Fitting a minibinder to a Rhodohalobacter T9SS domain

How can a small helical protein hold a surface where oily side chains, positive charges and exposed backbone lie side by side? That is the problem posed by this site on the T9SS C-terminal target domain-containing protein of Rhodohalobacter sp. SW132. Burying nonpolar surface is favorable, but polar groups stripped of water need new partners.

Target sequence: MIYDSNRVYIEIGEVATTIAGDEADQLPNEIGLYQNYPNPFNPSTTIRFALPERSNVRLEVYSMLGQRVAVLADENKQAGFHQVEFNASGLASGTYIYRMTAGEEVISRKLTLIK

Starting binder, 65 residues: SSFYGVSDEEARRLARELWKLIEKYDDEEAIQAFGGLLDFGSLSDEERRRLIERVRRIIERLRAQ

Backbone model:
Amino acid sequence: MIYDSNRVYIEIGEVATTIAGDEADQLPNEIGLYQNYPNPFNPSTTIRFALPERSNVRLEVYSMLGQRVAVLADENKQAGFHQVEFNASGLASGTYIYRMTAGEEVISRKLTLIK
Amino acid sequence: SSFYGVSDEEARRLARELWKLIEKYDDEEAIQAFGGLLDFGSLSDEERRRLIERVRRIIERLRAQ
Repeated sequence: MIYDSNRVYIEIGEVATTIAGDEADQLPNEIGLYQNYPNPFNPSTTIRFALPERSNVRLEVYSMLGQRVAVLADENKQAGFHQVEFNASGLASGTYIYRMTAGEEVISRKLTLIK
Repeated sequence: SSFYGVSDEEARRLARELWKLIEKYDDEEAIQAFGGLLDFGSLSDEERRRLIERVRRIIERLRAQ
């Protein structure tokens, strides 16, 4: 423990800057790509993701053959929590992979379409 | 597709094998590795080797279950 002078005065300053800390508490701590909901789904589902900092985000859906069947996002997005809708009415039932590229980070998850 | 457009027959064979395991198991590591294979053609030779080695380890692990 640093002496109370450093941590305690910081505590007083932290109380005075708690409002600024609220902005940090509203931002994700790390990049996240969450499980779609509902899953399984028919024909629409929501995909949520989290960005700890502003990023170029590409969110894509791929078939088992590696074919890209949808591009759900391809833009610069600010830090925060985001969501997009995926409508799969034109696709066959089965498993697909959704993949997010945000800067240098790549995260993939699977979703299940049951029609 | 870009995934199957790469010239490496081994990568394509491993991707098909991995997909069967992804359908059978909800394994996060397998899903991430498949996501990596989607860009196989744009990877450096070193990145390709590391990814293929990782995919093989995942397949071996899941088959042993």

Every structure and binding outcome here is computed, not measured. Swaps are always in the binder, and each variant is built on and compared with the current lead, initially the starting design.

F34, on the binder's second helix, rests against target I97. Is binding preserved in the F34W variant?

Prediction: preserved and greatly improved. Tryptophan keeps I97 and also reaches target Y62, M64 and G66, so its larger ring probably covers surface that phenylalanine leaves bare. This variant becomes the current lead.

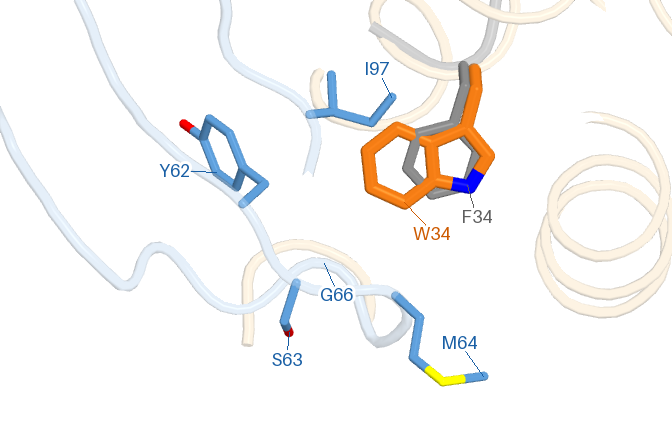
F34W near target Y62, M64, G66 and I97, with the old side chain gray, the new one orange and target residues blue. The close-ups each come from a single predicted structure, whose polar contacts are dashed; only those that persist from model to model count as bonds in the text.

Q32, also on helix 2, lies against target S108 and hydrogen-bonds to its backbone. Does Q32F represent an improvement?

Prediction: no, a regression. Phenylalanine only grazes target V106, though binder D26 gains contact with target K110. The rigid ring seems unable to settle along the strand as glutamine does.

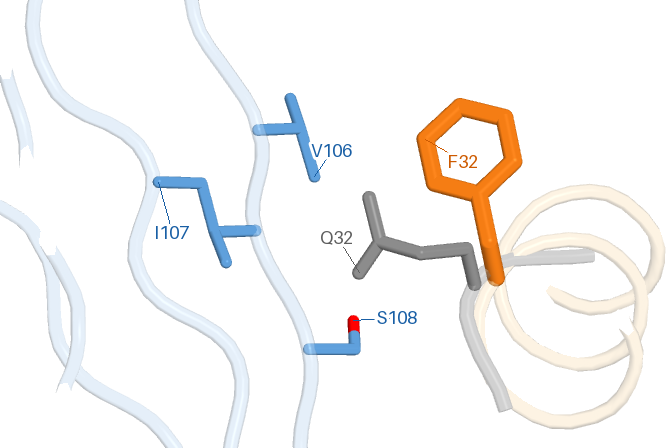
Q32F beside target V106, I107 and S108.

W19, on helix 1, meets the target around M64, T95 and I97, while I31, on helix 2, touches I97 and S108 through K110. Does W19F/I31V bind less well than the current lead?

Prediction: no, it binds better. F19 retains M64, T95 and I97, V31 retains all but K110, and the backbone of binder Y25 gains a hydrogen bond to K110. Smaller side chains may let the helices seat more closely, but neither swap can take the credit alone. Both carry forward.

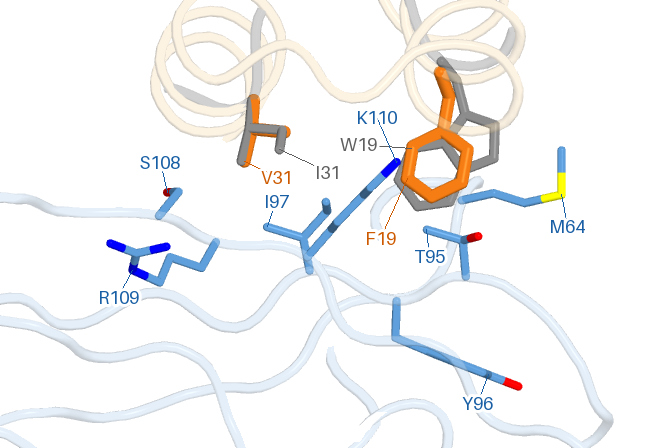
W19F/I31V with target M64, T95, I97 and S108 through K110.

L38, on helix 2, contacts target Y62, G66 and R99. Would L38V tighten or loosen the modelled grip?

Prediction: loosen it. Valine loses G66, and binder W34 loses target M64. The shorter side chain, branched close to the backbone, probably fills this spot less well.

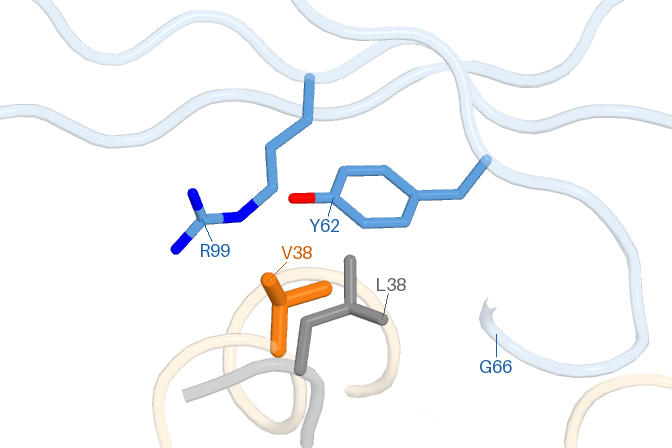
L38V near target Y62, G66 and R99.

S2, in the binder's opening loop, has no lasting target contact, while Q32 bonds to the backbone of target S108. What does S2P/Q32L do to predicted affinity?

Prediction: it reduces it sharply. Proline finds no partner either, and leucine leaves S108 and merely brushes target V106. Losing the strand contact is the likelier cause, although the swaps come together.

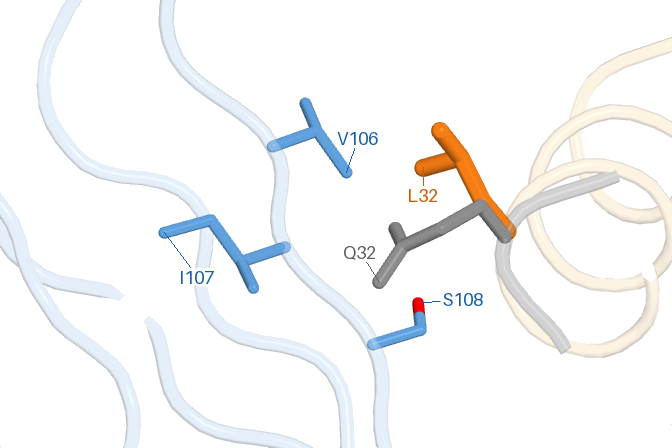
Q32L beside target V106, I107 and S108.

D26, in the loop between the helices, skims target K110, and L38 sits on target Y62, G66 and R99. Weaker or stronger: the binder with D26N/L38N?

Prediction: much weaker. No reliable bound arrangement emerges, so there are no new contacts to interpret. A polar amide in leucine's place could be costly, but so could the lost charge.

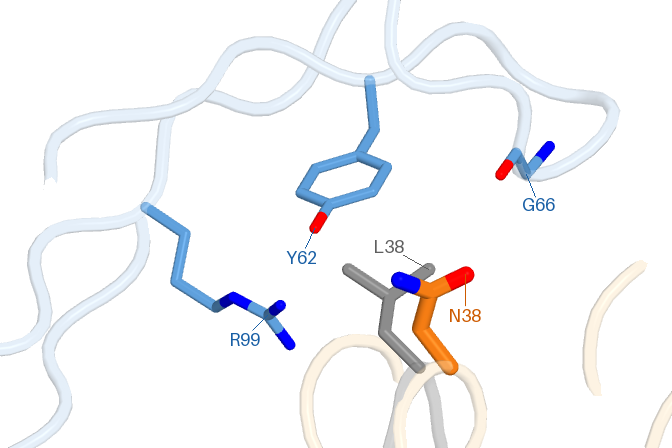
L38N with target Y62, G66 and R99.

Y25, in that same loop, bonds to target K110 through its backbone, and E28, on helix 2, forms a salt bridge with target R109. Is binding preserved in Y25H/E28D?

Prediction: yes, essentially preserved. Histidine keeps the backbone bond, while the shorter aspartate loses the salt bridge, which suggests that this ion pair contributes little. The current lead stays.

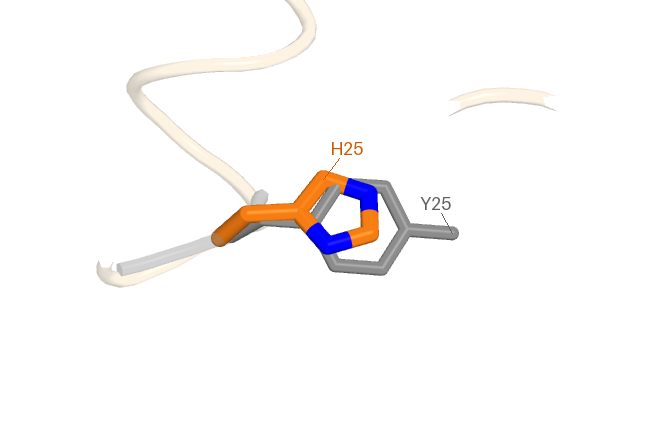
Y25H, with no target residue near enough to be drawn.

G35, on helix 2, makes a backbone hydrogen bond to target R99. Does G35S improve on the current lead?

Prediction: yes, an improvement. Serine keeps that bond and adds one to target S108, although binder L38 loses contact with R99. The small hydroxyl probably fits a polar gap, and serine also suits a helix better than glycine does. G35S joins the current lead.

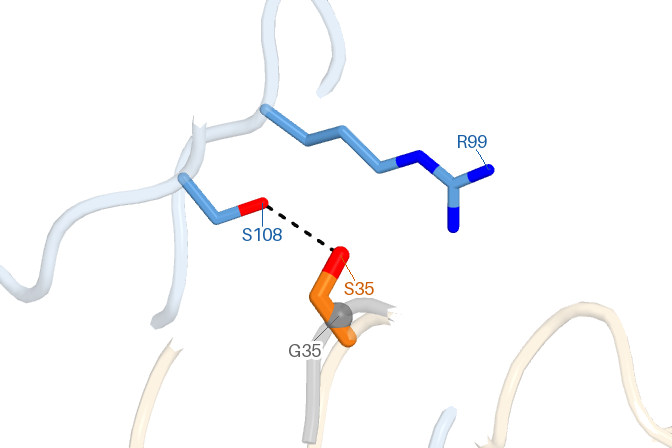
G35S with target R99 and S108.

W34 spans target Y62, M64, G66 and I97. Does W34L bind less well than the current lead?

Prediction: yes, far less well. Leucine holds only M64 and I97. Binder F19 also loses target T95 and I97, and V31 loses I97, suggesting that the big ring supports its neighbors' packing.

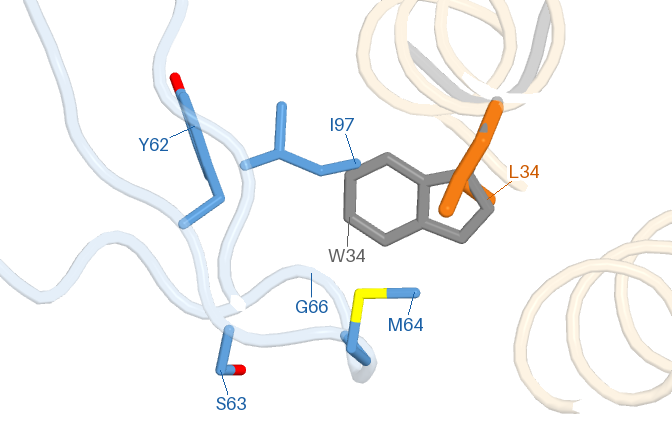
W34L near target Y62, M64, G66 and I97.

Y25 offers its backbone to target K110, and L38 now touches target Y62 and G66. Would Y25R/L38M tighten or loosen the grip?

Prediction: loosen it. Arginine keeps the backbone bond and binder D26 gains a salt bridge to K110, but methionine loses Y62. Poorer packing may be responsible, though an added positive charge near this basic patch cannot be ruled out.

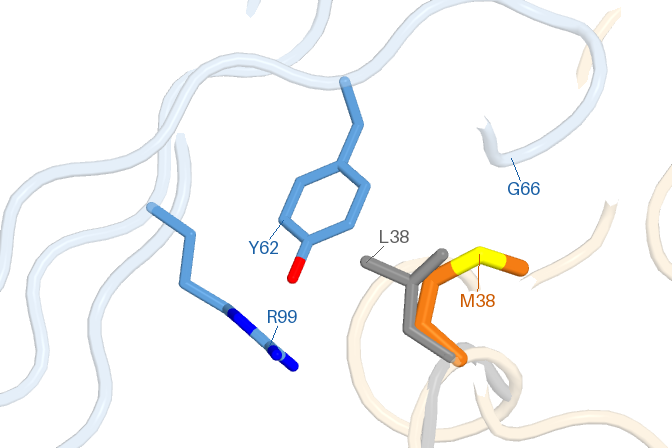
L38M near target Y62, G66 and R99.

F3, in the opening loop, lies on target L65 and G66, and Y25 has its backbone bond to target K110. What does F3P/Y25L do to predicted affinity?

Prediction: it leaves it about the same. Proline loses the loop contacts, while leucine keeps the bond. Binder D26 pairs with K110 and L38 regains target R99, so the loss may be minor or offset. Neither swap is kept.

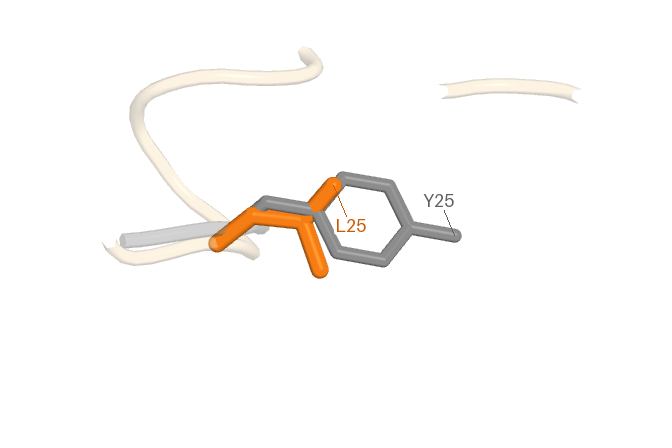
Y25L, with no target residue within drawing distance.

V31 nestles against target I97, S108 and R109. Weaker or stronger: the binder with V31K?

Prediction: much weaker. Lysine touches only R109. Binder E28 loses its salt bridge and Y25 its bond to target K110, despite new contacts from binder E23, D26 and S35. A long cation probably suits neither the oily I97 nor the positive residues nearby.

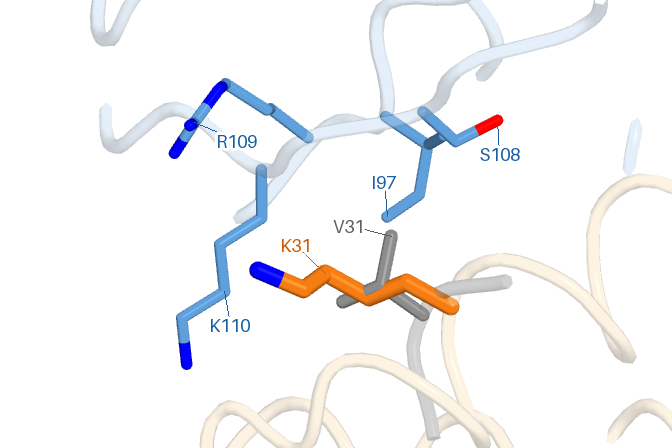
V31K with target I97, S108, R109 and K110.

Q32 still lies on target S108 and bonds to its backbone. Is binding preserved in Q32M?

Prediction: yes, essentially preserved. Methionine gives up the hydrogen bond but lies along target I107 and S108. Set beside phenylalanine and leucine, this suggests that a long, unbranched side chain reaching the strand matters more than the bond itself. The current lead keeps glutamine.

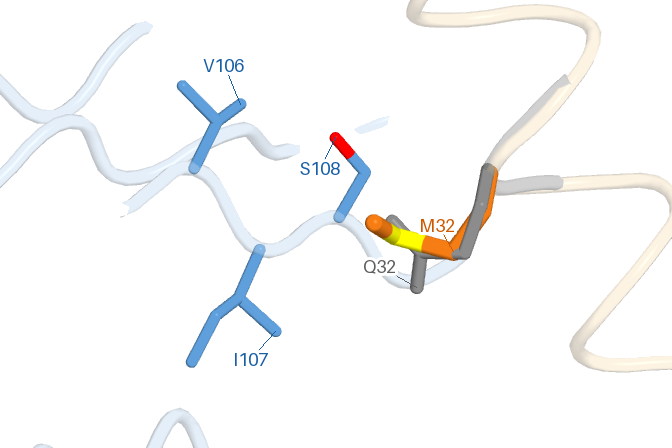
Q32M beside target V106, I107 and S108.

F3 leans on target L65 and G66. Does F3N represent an improvement?

Prediction: no, binding is neither better nor worse. Asparagine makes no lasting contact, so the ring here appears dispensable, in agreement with F3P/Y25L. The current lead is unchanged.

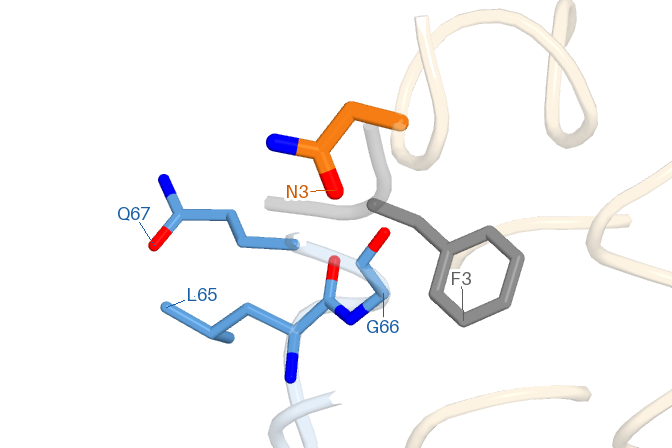
F3N near target L65, G66 and Q67, with the old binder laid onto the new pose.

Q32 holds target S108, and W34 covers target Y62, M64, G66 and I97. Does Q32D/W34M bind less well than the current lead?

Prediction: yes, far less well. Aspartate hardly reaches target V106, methionine keeps only I97, and binder F19 loses I97. Both swaps shed contacts, so either or both could explain the drop.

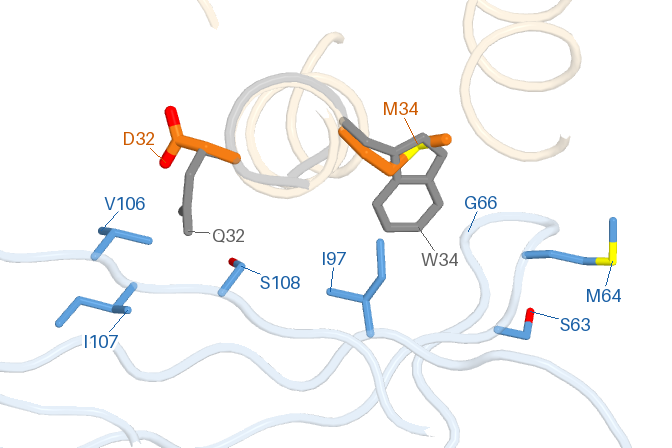
Q32D/W34M with target M64, G66, I97, V106 and S108.

W34 bridges target I97 and the stretch from Y62 to G66. Would W34V alone tighten or loosen the grip?

Prediction: loosen it greatly. Valine touches only I97. Binder I22 picks up target M64 but loses K110, and F19 loses target T95. Like the other smaller residues tried here, valine seems unable to span the patch.

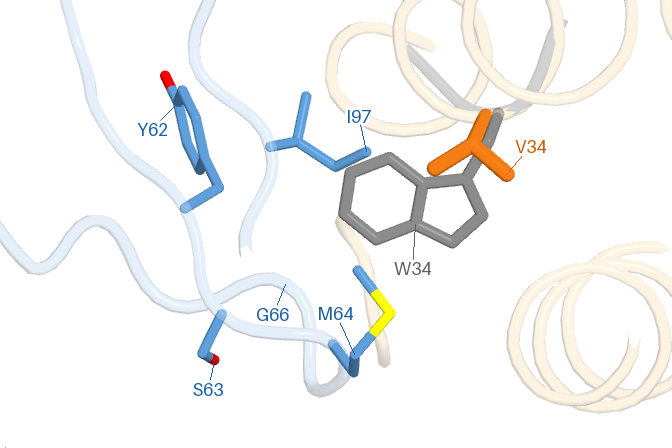
W34V near target Y62, M64, G66 and I97.

In the current lead, S2 just brushes target L65. What does S2P alone do to predicted affinity?

Prediction: little or nothing, and it is not kept. Proline touches target G66, and binder E28 loses its salt bridge to target R109. This tolerance points to Q32L as the costly half of S2P/Q32L, although that variant was built on an earlier lead.

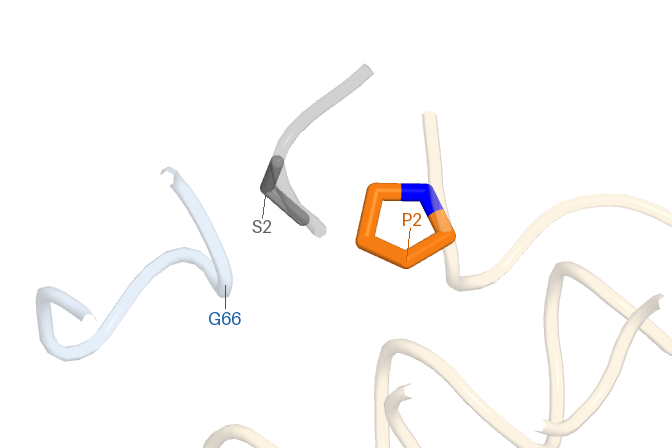
S2P near target G66, with the old binder laid onto the new pose.

Y4, in the opening loop, contacts target G66 and makes a backbone-to-backbone hydrogen bond with target L65, while D26 skims target K110. Weaker or stronger: the binder with Y4I/D26E?

Prediction: neither. Isoleucine loses the bond and only grazes G66, while the longer glutamate forms a salt bridge with K110. The effects may cancel, or both may be small. The current lead stays.

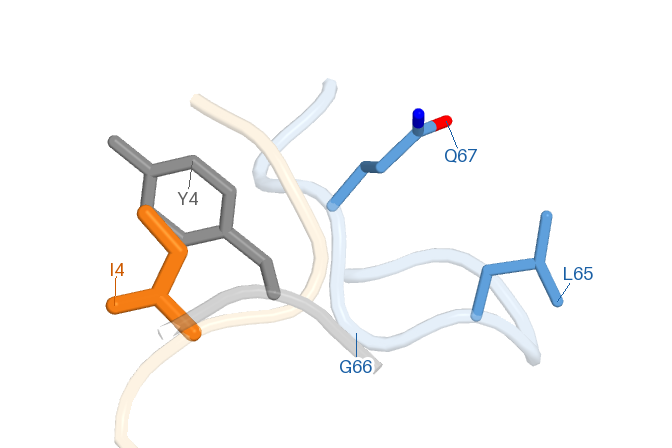
Y4I near target L65, G66 and Q67.

F19 sits on target M64, T95 and I97, and L38 on target Y62 and G66. Is binding preserved in F19Y/L38I?

Prediction: no, it is greatly reduced. Tyrosine keeps only M64, and isoleucine only Y62. The added hydroxyl may fit poorly in a largely nonpolar spot, and isoleucine shares valine's branching and its loss of G66, but the two effects cannot be separated.

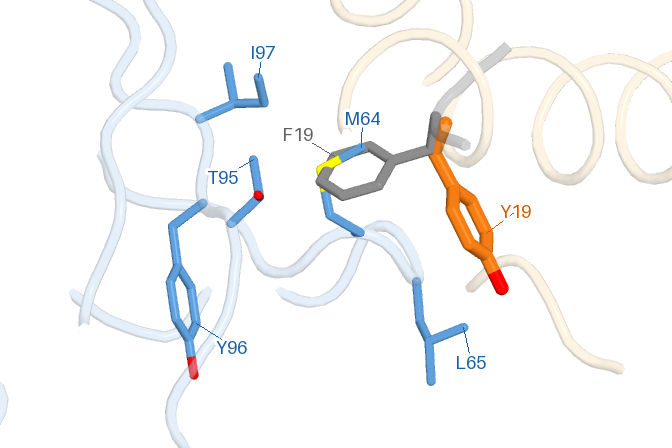
F19Y near target M64, T95 and I97.

The best design overall is W19F/I31V/F34W/G35S, with a confidently modelled interface and predicted binding far better than at the start.

Final sequence: SSFYGVSDEEARRLARELFKLIEKYDDEEAVQAWSGLLDFGSLSDEERRRLIERVRRIIERLRAQ

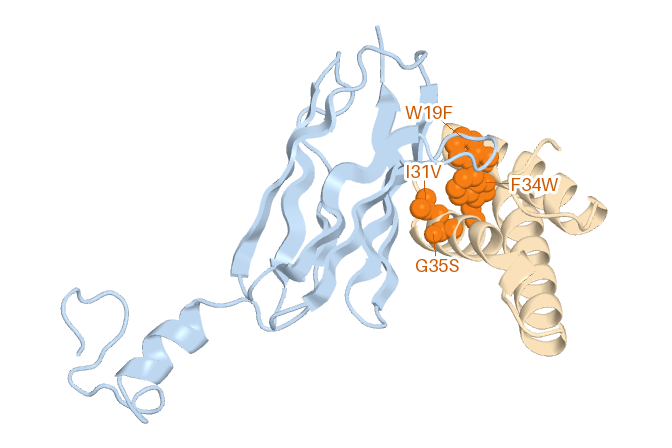
The whole final complex, with the target pale blue, the binder pale orange and the side chains that differ from the start as orange spheres.

The predictions favor a nonpolar core centered on target I97 and M64. Tryptophan at binder position 34 matters most clearly, extending that core to target Y62 and G66, and every smaller residue tried there fares worse. Around it they favor phenylalanine at 19 and valine at 31, supported as a pair, and leucine at 38. Along the strand carrying target S108, they favor serine at binder position 35 and a long, unbranched glutamine or methionine at 32.

The binder's loop positions 2, 3, 4 and 25 appear more forgiving, and salt bridges to target R109 and K110 show no clear benefit. The predictions argue against shrinking W34, placing lysine at 31, or putting a ring or a shorter side chain at 32. They also disfavor valine at 38 and, on the weaker evidence of paired swaps, other replacements for L38 and tyrosine at 19.